Q: The target is the Cad operon transcriptional activator (CadC) from Enterobacteriaceae, a membrane-anchored regulator that helps bacteria respond to acid. The chain here may be only one domain of it. What part of it is the binder meant to hold? Here are the sequences.
Target: MVSSRLSLFVLGLFFMQQPVVRVGEWLVTPSVNQISRKGRQLTLEPRLIDLLVFFARHPGEVLSRDELIDNVWTRNVVTSHVVTQSVSELRKSLKDGDDGSLEYIATVPKRGYKLTVPVIWCTEEGGGADAGYPRRNDDGRV
Starting binder, a 93-residue minibinder: SKELDKEMKLLEKAIFKFMKKYIRKVAGLKSANKDVKRKFNPVMAMVLFFYGEDLSKKEFKRFKKRLKKKVKKRVKIAKAEHKIRMAAEKLNQ

A: The site combines a helical stretch from R5 to Q17, rich in greasy residues such as L6, F9, L13 and M16, with a more polar strand-and-loop region that includes N33, Q41, T43, E45 and P46. The starting binder lays helices 1 and 2 mostly against the first part. Everything said here about structure, contacts and better or worse binding is computed, not measured, so whether any of these sequences really binds is unknown.

Q: Take the mutant K34S/F49L. Both binder residues are in helix 2, and neither has a lasting contact with the target. How would K34S/F49L change the interaction with the target?

A: It likely wouldn't change it, according to the model, so the parent sequence stays as it is. S34 and L49 make no lasting target contact either, although the pose shifts. Swapping side chains that don't touch the target plausibly leaves little to gain or lose.

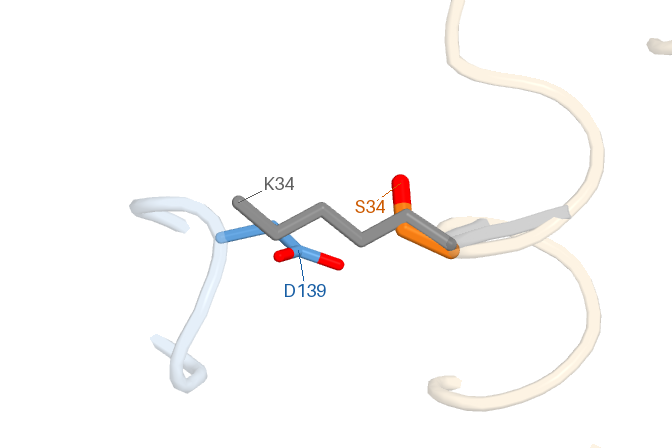
K34S on the binder, with the old side chain in gray, the new one in orange and the target's D139 in blue. In every panel, a dashed line is a polar contact in that particular model; a bond that most other predictions lack is treated as absent in the text.

Q: Next is A14Y/P42K/E53A. A14, in helix 1, lightly brushes the target's V10 and L13; P42, in helix 2, grazes M16; E53, also in helix 2, touches nothing. Is A14Y/P42K/E53A a neutral change as far as binding goes?

A: Yes, neutral by prediction, and the parent sequence is kept. Y14 now rests against the target's L6 and V10, and K42 forms a salt bridge with D138, while A53 stays out of contact. The contacts don't explain why these additions bring no predicted gain.

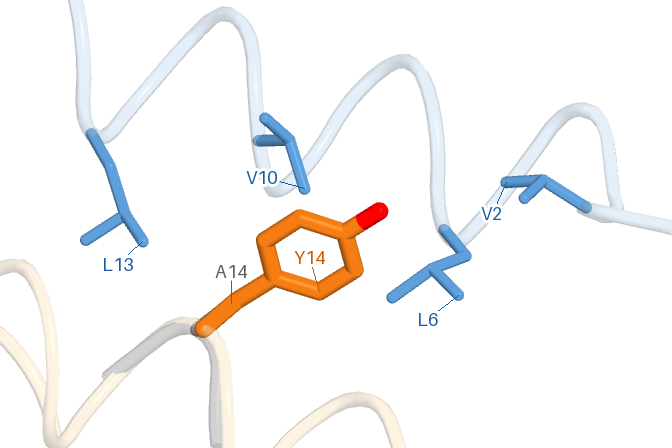
A14Y on the binder, near the target's V2, L6, V10 and L13.

Q: The loop after helix 1 holds L29 and S31, neither in steady contact with the target. How would you describe the impact of L29Q/S31Q on binding?

A: Negligible, most likely. The parent sequence is unchanged. Q29 only grazes the target's R57, and Q31 finds no partner. Longer polar side chains probably add little here if they don't settle into firm contacts.

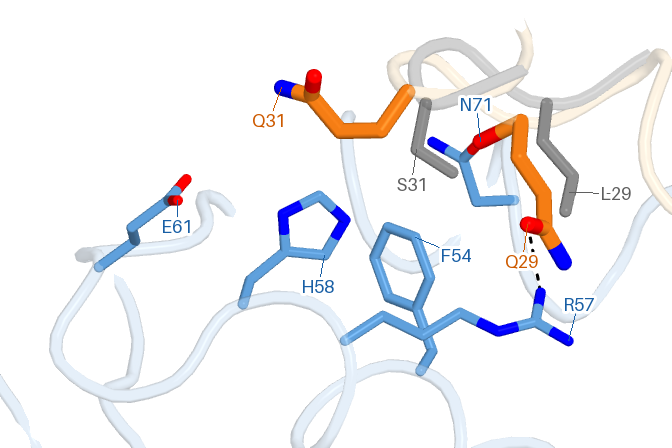
L29Q and S31Q on the binder, near the target's F54, R57, H58, E61 and N71.

Q: Now F18S/G28Q/V43L. In helix 1, F18 lies against the target's L13, M16 and Q17. In helix 2, V43 covers L13 and M16. G28, in the loop, touches nothing. How would this mutant change the interaction with the target?

A: It would weaken it, the model predicts, so the parent sequence stays. No reliable pose emerges, so there are no new contacts to read. Trading the large aromatic F18 for a small polar serine beside greasy residues is a likely contributor, but the three mutations aren't separated.

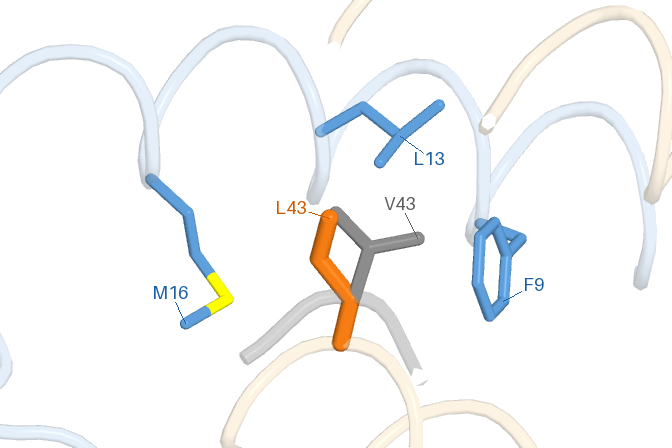
V43L on the binder, near the target's F9, L13 and M16.

Q: What about K21S/A45K? K21, in helix 1, makes slight contact with the target's Q17, and A45, in helix 2, makes none. Is K21S/A45K a neutral change as far as binding goes?

A: Yes, neutral by prediction, and the parent sequence carries on. Neither S21 nor K45 has a steady target contact. The pose shifts, and the binder's K25 comes to lie against the target's E124. K21 had little contact to lose, which may be why its removal costs little.

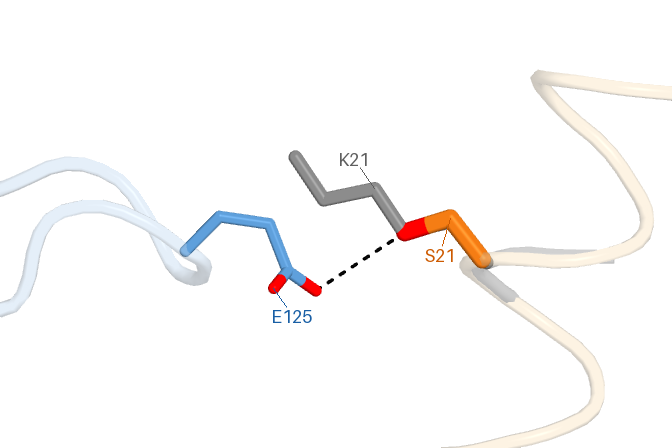
K21S on the binder, near the target's E125.

Q: V47, in helix 2, sits against the target's F9, while K57, in helix 3, is out of contact. How would you describe the impact of V47A/K57I on binding?

A: Negative, most likely, and the parent sequence is retained. The model can't place this mutant dependably. Alanine is smaller than valine and would offer F9 less greasy surface, a plausible cause, though K57I could also contribute.

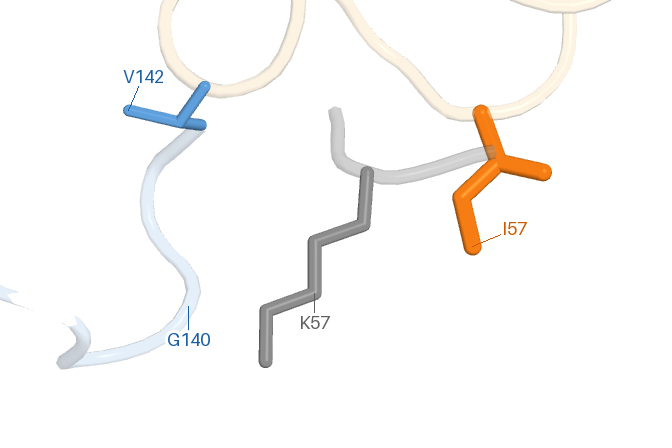
K57I on the binder, near the target's G140 and V142.

Q: In helix 1, E7 hydrogen-bonds to the target's S3, forms a salt bridge with R5 and lies against L6. D35, in helix 2, has no steady contact. How would E7P/D35N change the interaction with the target?

A: It would weaken it, by prediction, so the parent sequence doesn't change. The modelled pose is unreliable. Proline has no acid group for S3 or R5 and fits poorly within a helix, so E7P is the likelier culprit, but D35N isn't tested apart from it.

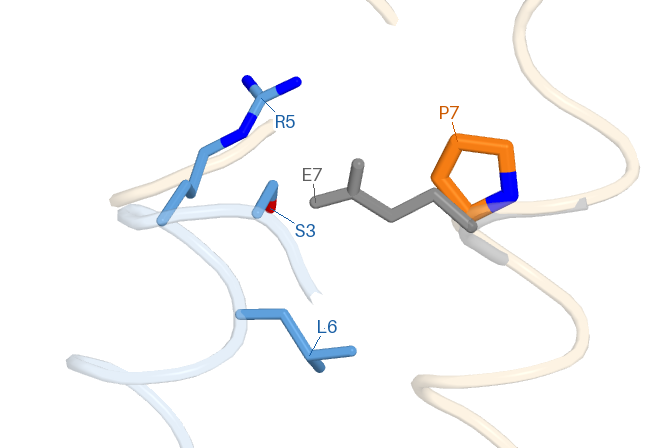
E7P on the binder, near the target's S3, R5 and L6.

Q: Consider K34R/K39L/P42K, all in helix 2. K34 has no steady contact, K39's side chain hydrogen-bonds to the backbone of the target's M16, and P42 grazes M16. Is this a neutral change as far as binding goes?

A: No, it's beneficial, the model predicts, and all three mutations enter the parent sequence. R34 now grazes P46, L39 makes light contact with M16, S31 and V32, and K42 brushes M16 and S31. The pose shifts: the binder's Y22 reaches V32, its S31 hydrogen-bonds to E45, and its D35 meets P46, while V43 loses M16. A greasy L39 may suit M16 and V32 better than a charged lysine, but the gain belongs to the set.

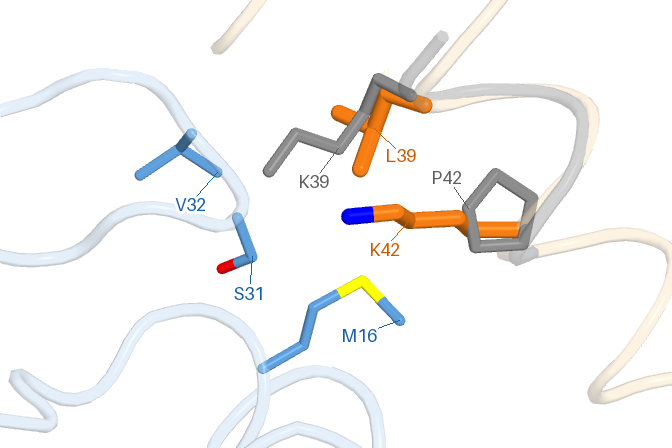
K39L and P42K on the binder, near the target's M16, S31 and V32.

Q: On that new parent, K25 in helix 1 hydrogen-bonds to the target's Q41, and Y51 in helix 2 lies against R5. How would you describe the impact of K25I/Y51L on binding?

A: Negative, most likely, and by a wide margin. The parent sequence stays. The pose can't be trusted. Isoleucine can't replace lysine's hydrogen bond to Q41, and leucine lacks tyrosine's ring and hydroxyl; either loss could matter.

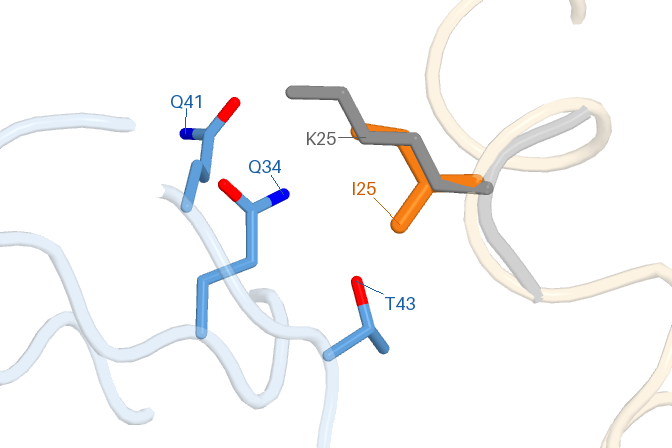
K25I on the binder, near the target's Q34, Q41 and T43.

Q: L29, in the loop, now rests against the target's E45. How would L29F alone change the interaction with the target?

A: It would weaken it, by prediction, so L29 is kept. F29 has no steady contact, and the pose shifts. Y22 loses V32, S31 loses its hydrogen bond to E45, and D35 loses P46. The larger aromatic ring may not fit where leucine does.

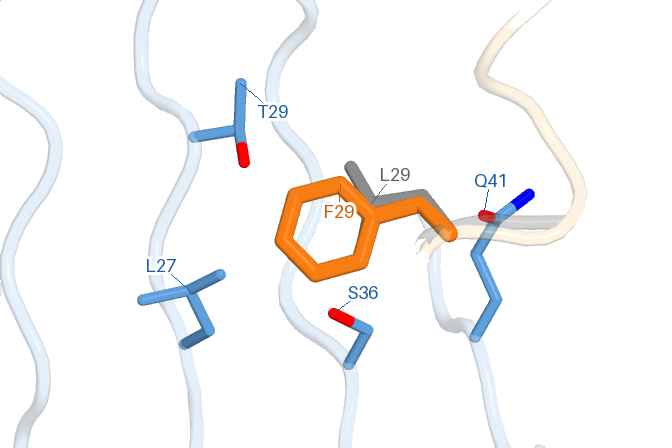
L29F on the binder, near the target's L27, T29, S36 and Q41.

Q: D35, in helix 2, sits against the target's P46. Is D35M a neutral change as far as binding goes?

A: No, it's beneficial, and the predicted gain is large. M35 joins the parent sequence. It covers both N33 and P46, and the backbone of the binder's S31 gains a hydrogen bond to E45. A long, greasy, uncharged side chain probably suits P46 better than an acid does.

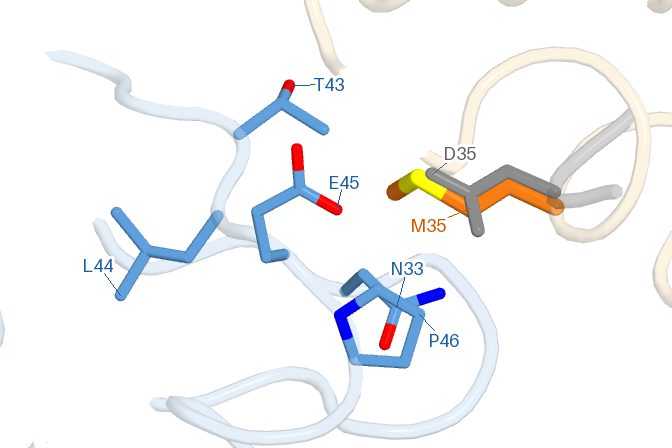
D35M on the binder, near the target's N33, T43, L44, E45 and P46.

Q: L11 and Y22 are both in helix 1. L11 lies against the target's L6 and F9; Y22 covers V32 and hydrogen-bonds to N33. How would you describe the impact of L11Y/Y22D on binding?

A: Negative, most likely, and strongly so. The parent sequence is unchanged, and the model gives no dependable pose. Aspartate lacks the ring that covers V32, and tyrosine brings bulk and a polar group to a greasy spot. Which matters more can't be told.

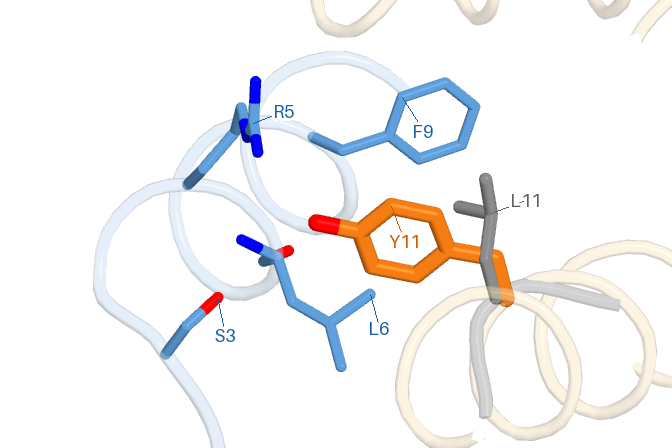
L11Y on the binder, near the target's S3, R5, L6 and F9.

Q: Y51F, by itself, removes only a hydroxyl from a helix 2 residue that lies against the target's R5. How would it change the interaction with the target?

A: It would weaken it greatly, by prediction, so Y51 stays. F51 still covers R5, yet the pose shifts: E7 trades L6 for S3, K25 loses its hydrogen bond to Q41, V26 loses T43, and M46 gains M16. The direct contact doesn't explain so large a drop, but it suggests that the polar hydroxyl matters.

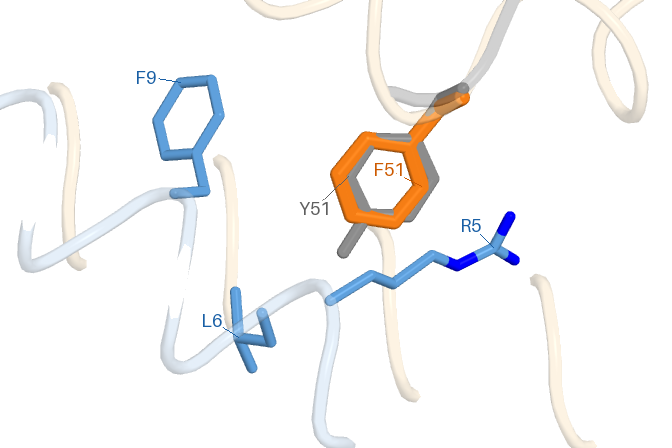
Y51F on the binder, near the target's R5, L6 and F9.

Q: S31, in the loop, hydrogen-bonds to the target's E45 through both backbone and side chain and touches P46. M46, in helix 2, covers F9, G12 and L13. Is S31Q/M46F a neutral change as far as binding goes?

A: No, it's detrimental, and the predicted loss is large. The parent sequence is kept. No trustworthy pose results. Both replacements are bulkier, so crowding is a reasonable guess, but the two effects can't be separated.

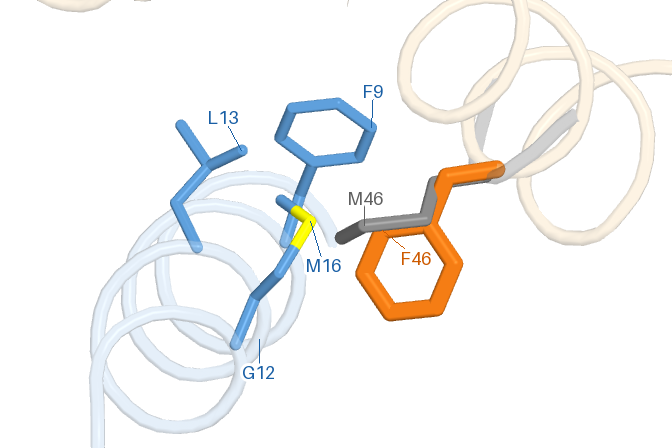
M46F on the binder, near the target's F9, G12, L13 and M16.

Q: Now E7W/L29Y/L39W. E7 still engages the target's S3, R5 and L6; L29 lies against T43 and L44; L39, in helix 2, against M16. How would you describe the impact on binding?

A: Negative, most likely, and by a wide margin, so the parent sequence stays. The model finds no pose worth trusting. Three large aromatics arrive at once, and tryptophan also removes E7's negative charge near R5. No single mutation can be blamed.

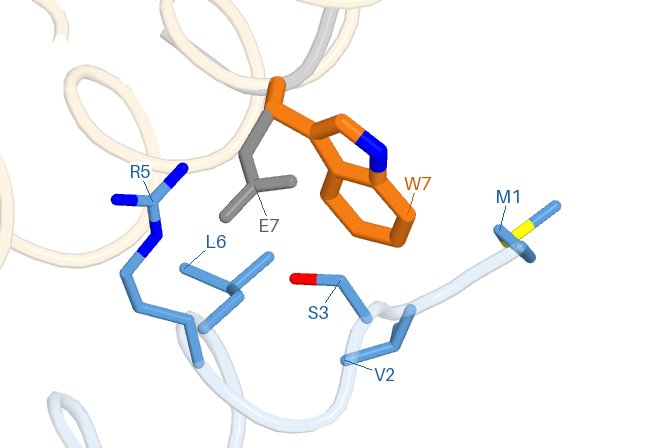
E7W on the binder, near the target's M1, V2, S3, R5 and L6.

Q: V26, near the end of helix 1, sits against the target's T43. How would V26I change the interaction with the target?

A: It would weaken it greatly, the model predicts, and V26 is retained. I26 has no steady contact, and the pose shifts. E7 loses L6, while Y22 and K25 lose their hydrogen bonds to N33 and Q41. K42 and M46 gain M16, without making up for it. Even one extra carbon may be too much here.

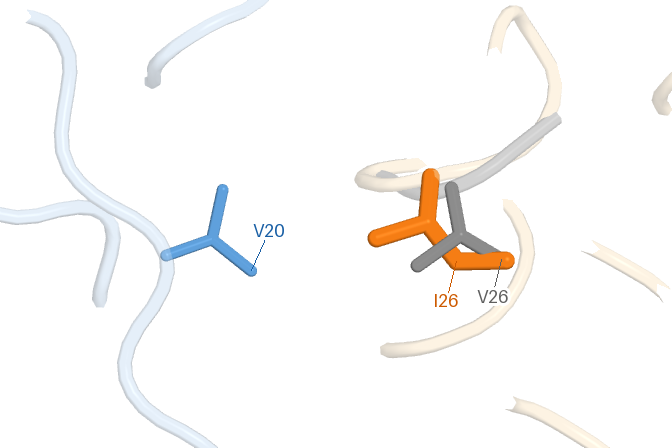
V26I on the binder, near the target's V20.

Q: S31T also adds a single carbon, at the loop residue that bonds to the target's E45 and touches P46. Is S31T a neutral change as far as binding goes?

A: No, it's detrimental, with a large predicted loss, so S31 stays in the parent sequence. T31 keeps no steady contact. The pose shifts, E7 loses L6, and Y22 loses both V32 and N33, though M46 gains M16. Threonine keeps the hydroxyl, so its added bulk is the likelier problem.

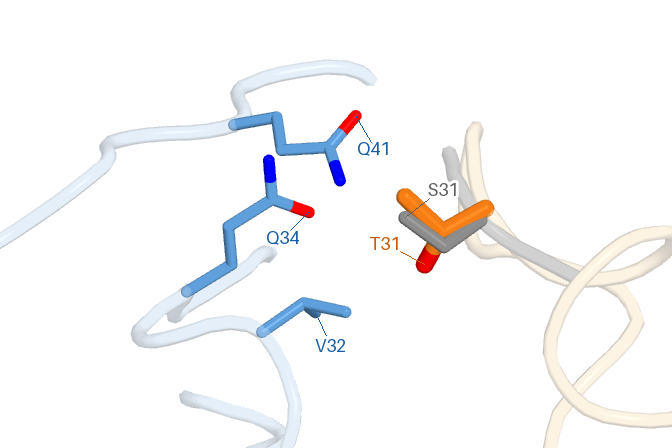
S31T on the binder, near the target's V32, Q34 and Q41.

Q: Three greasy residues change in L10N/I15Y/V47T. L10, in helix 1, covers the target's L6; I15, in helix 1, and V47, in helix 2, both cover F9. How would you describe the impact on binding?

A: Negative, most likely, and strongly so. The parent sequence is unchanged, and the modelled pose is unreliable. All three replacements bring polar groups to a greasy surface, which probably suits it poorly, though their shares are unknown.

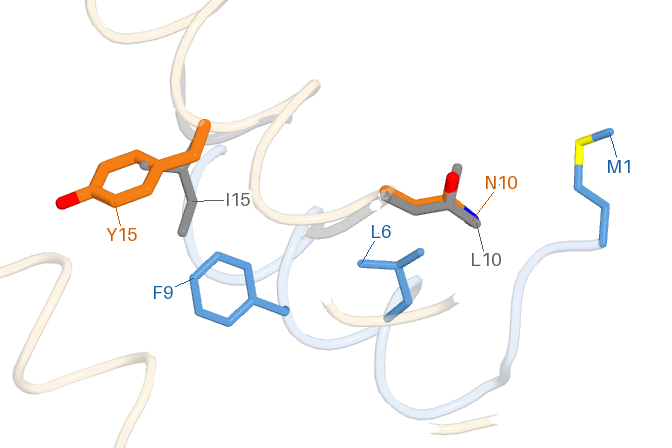
L10N and I15Y on the binder, near the target's M1, L6 and F9.

Q: E7D/M86K shortens the acid that engages the target's S3, R5 and L6, and changes M86, a helix 3 residue with no steady contact. How would it change the interaction with the target?

A: It would strengthen it, by prediction, and both mutations join the parent sequence. D7 keeps the hydrogen bond to S3 but loses the salt bridge with R5 and the contact with L6. K86 still touches nothing, M46 gains M16, and V26 loses T43. These contacts don't explain the gain, and the two mutations aren't separated.

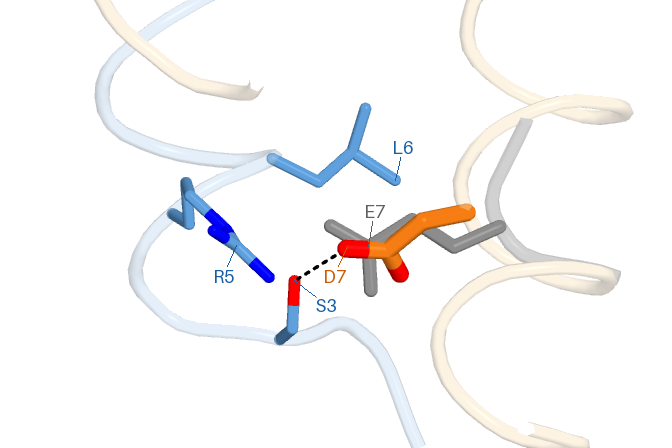
E7D on the binder, near the target's S3, R5 and L6.

Q: Which sequence comes out best overall, and what does it carry?

A: The E7D/M86K mutant does, predicted to be far better than the starting binder. It combines K34R, K39L, P42K, D35M, E7D and M86K.
Final binder: SKELDKDMKLLEKAIFKFMKKYIRKVAGLKSANRMVKRLFNKVMAMVLFFYGEDLSKKEFKRFKKRLKKKVKKRVKIAKAEHKIRKAAEKLNQ

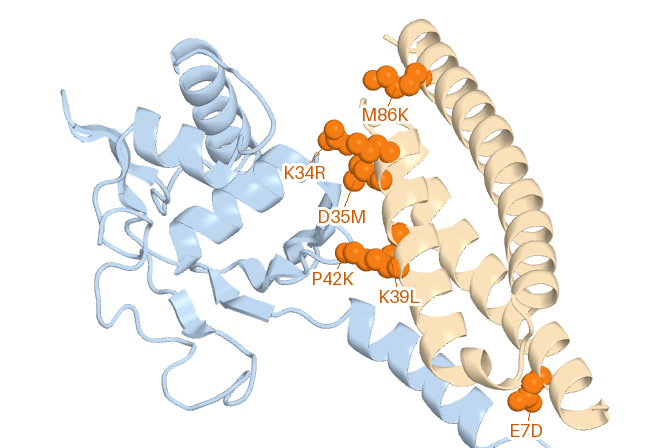
The whole final complex, with the target in pale blue, the binder in pale orange and the side chains that differ from the start as orange spheres.

Q: So what does this target want from a binder?

A: The predictions favor a greasy face on helices 1 and 2. L10, L11, I15, F18, V43, M46, V47 and F50 cover the target's L6, F9, L13 and M16. Polar, smaller or bulkier replacements at most of these positions appear only in weakened mutants, but always alongside other mutations, so each position's share is uncertain. F50 is untested.

Around R5, the model favors keeping Y51, whose hydroxyl seems important since Y51F alone does badly. In the final model it hydrogen-bonds to the backbone of L6. D54 supplies a salt bridge to R5, though no mutation tests it. At position 7, a short acid that reaches S3 looks suitable; proline and tryptophan appear only in weakened combinations.

At the strand and loop region, position 35 wants a long greasy side chain against N33 and P46, the clearest single gain. Leucine at 39 belongs to a favorable set. Y22 and K25 offer hydrogen bonds to N33 and Q41, and their replacements fare badly only in combinations.

The advice to avoid added bulk is firmest at V26, L29 and S31, where V26I, L29F and S31T each weaken predicted binding alone. It depends on context, though: L29Q/S31Q is neutral in the starting binder, before these loop contacts form. Finally, mutations away from the interface, such as K34S/F49L, promise little by themselves.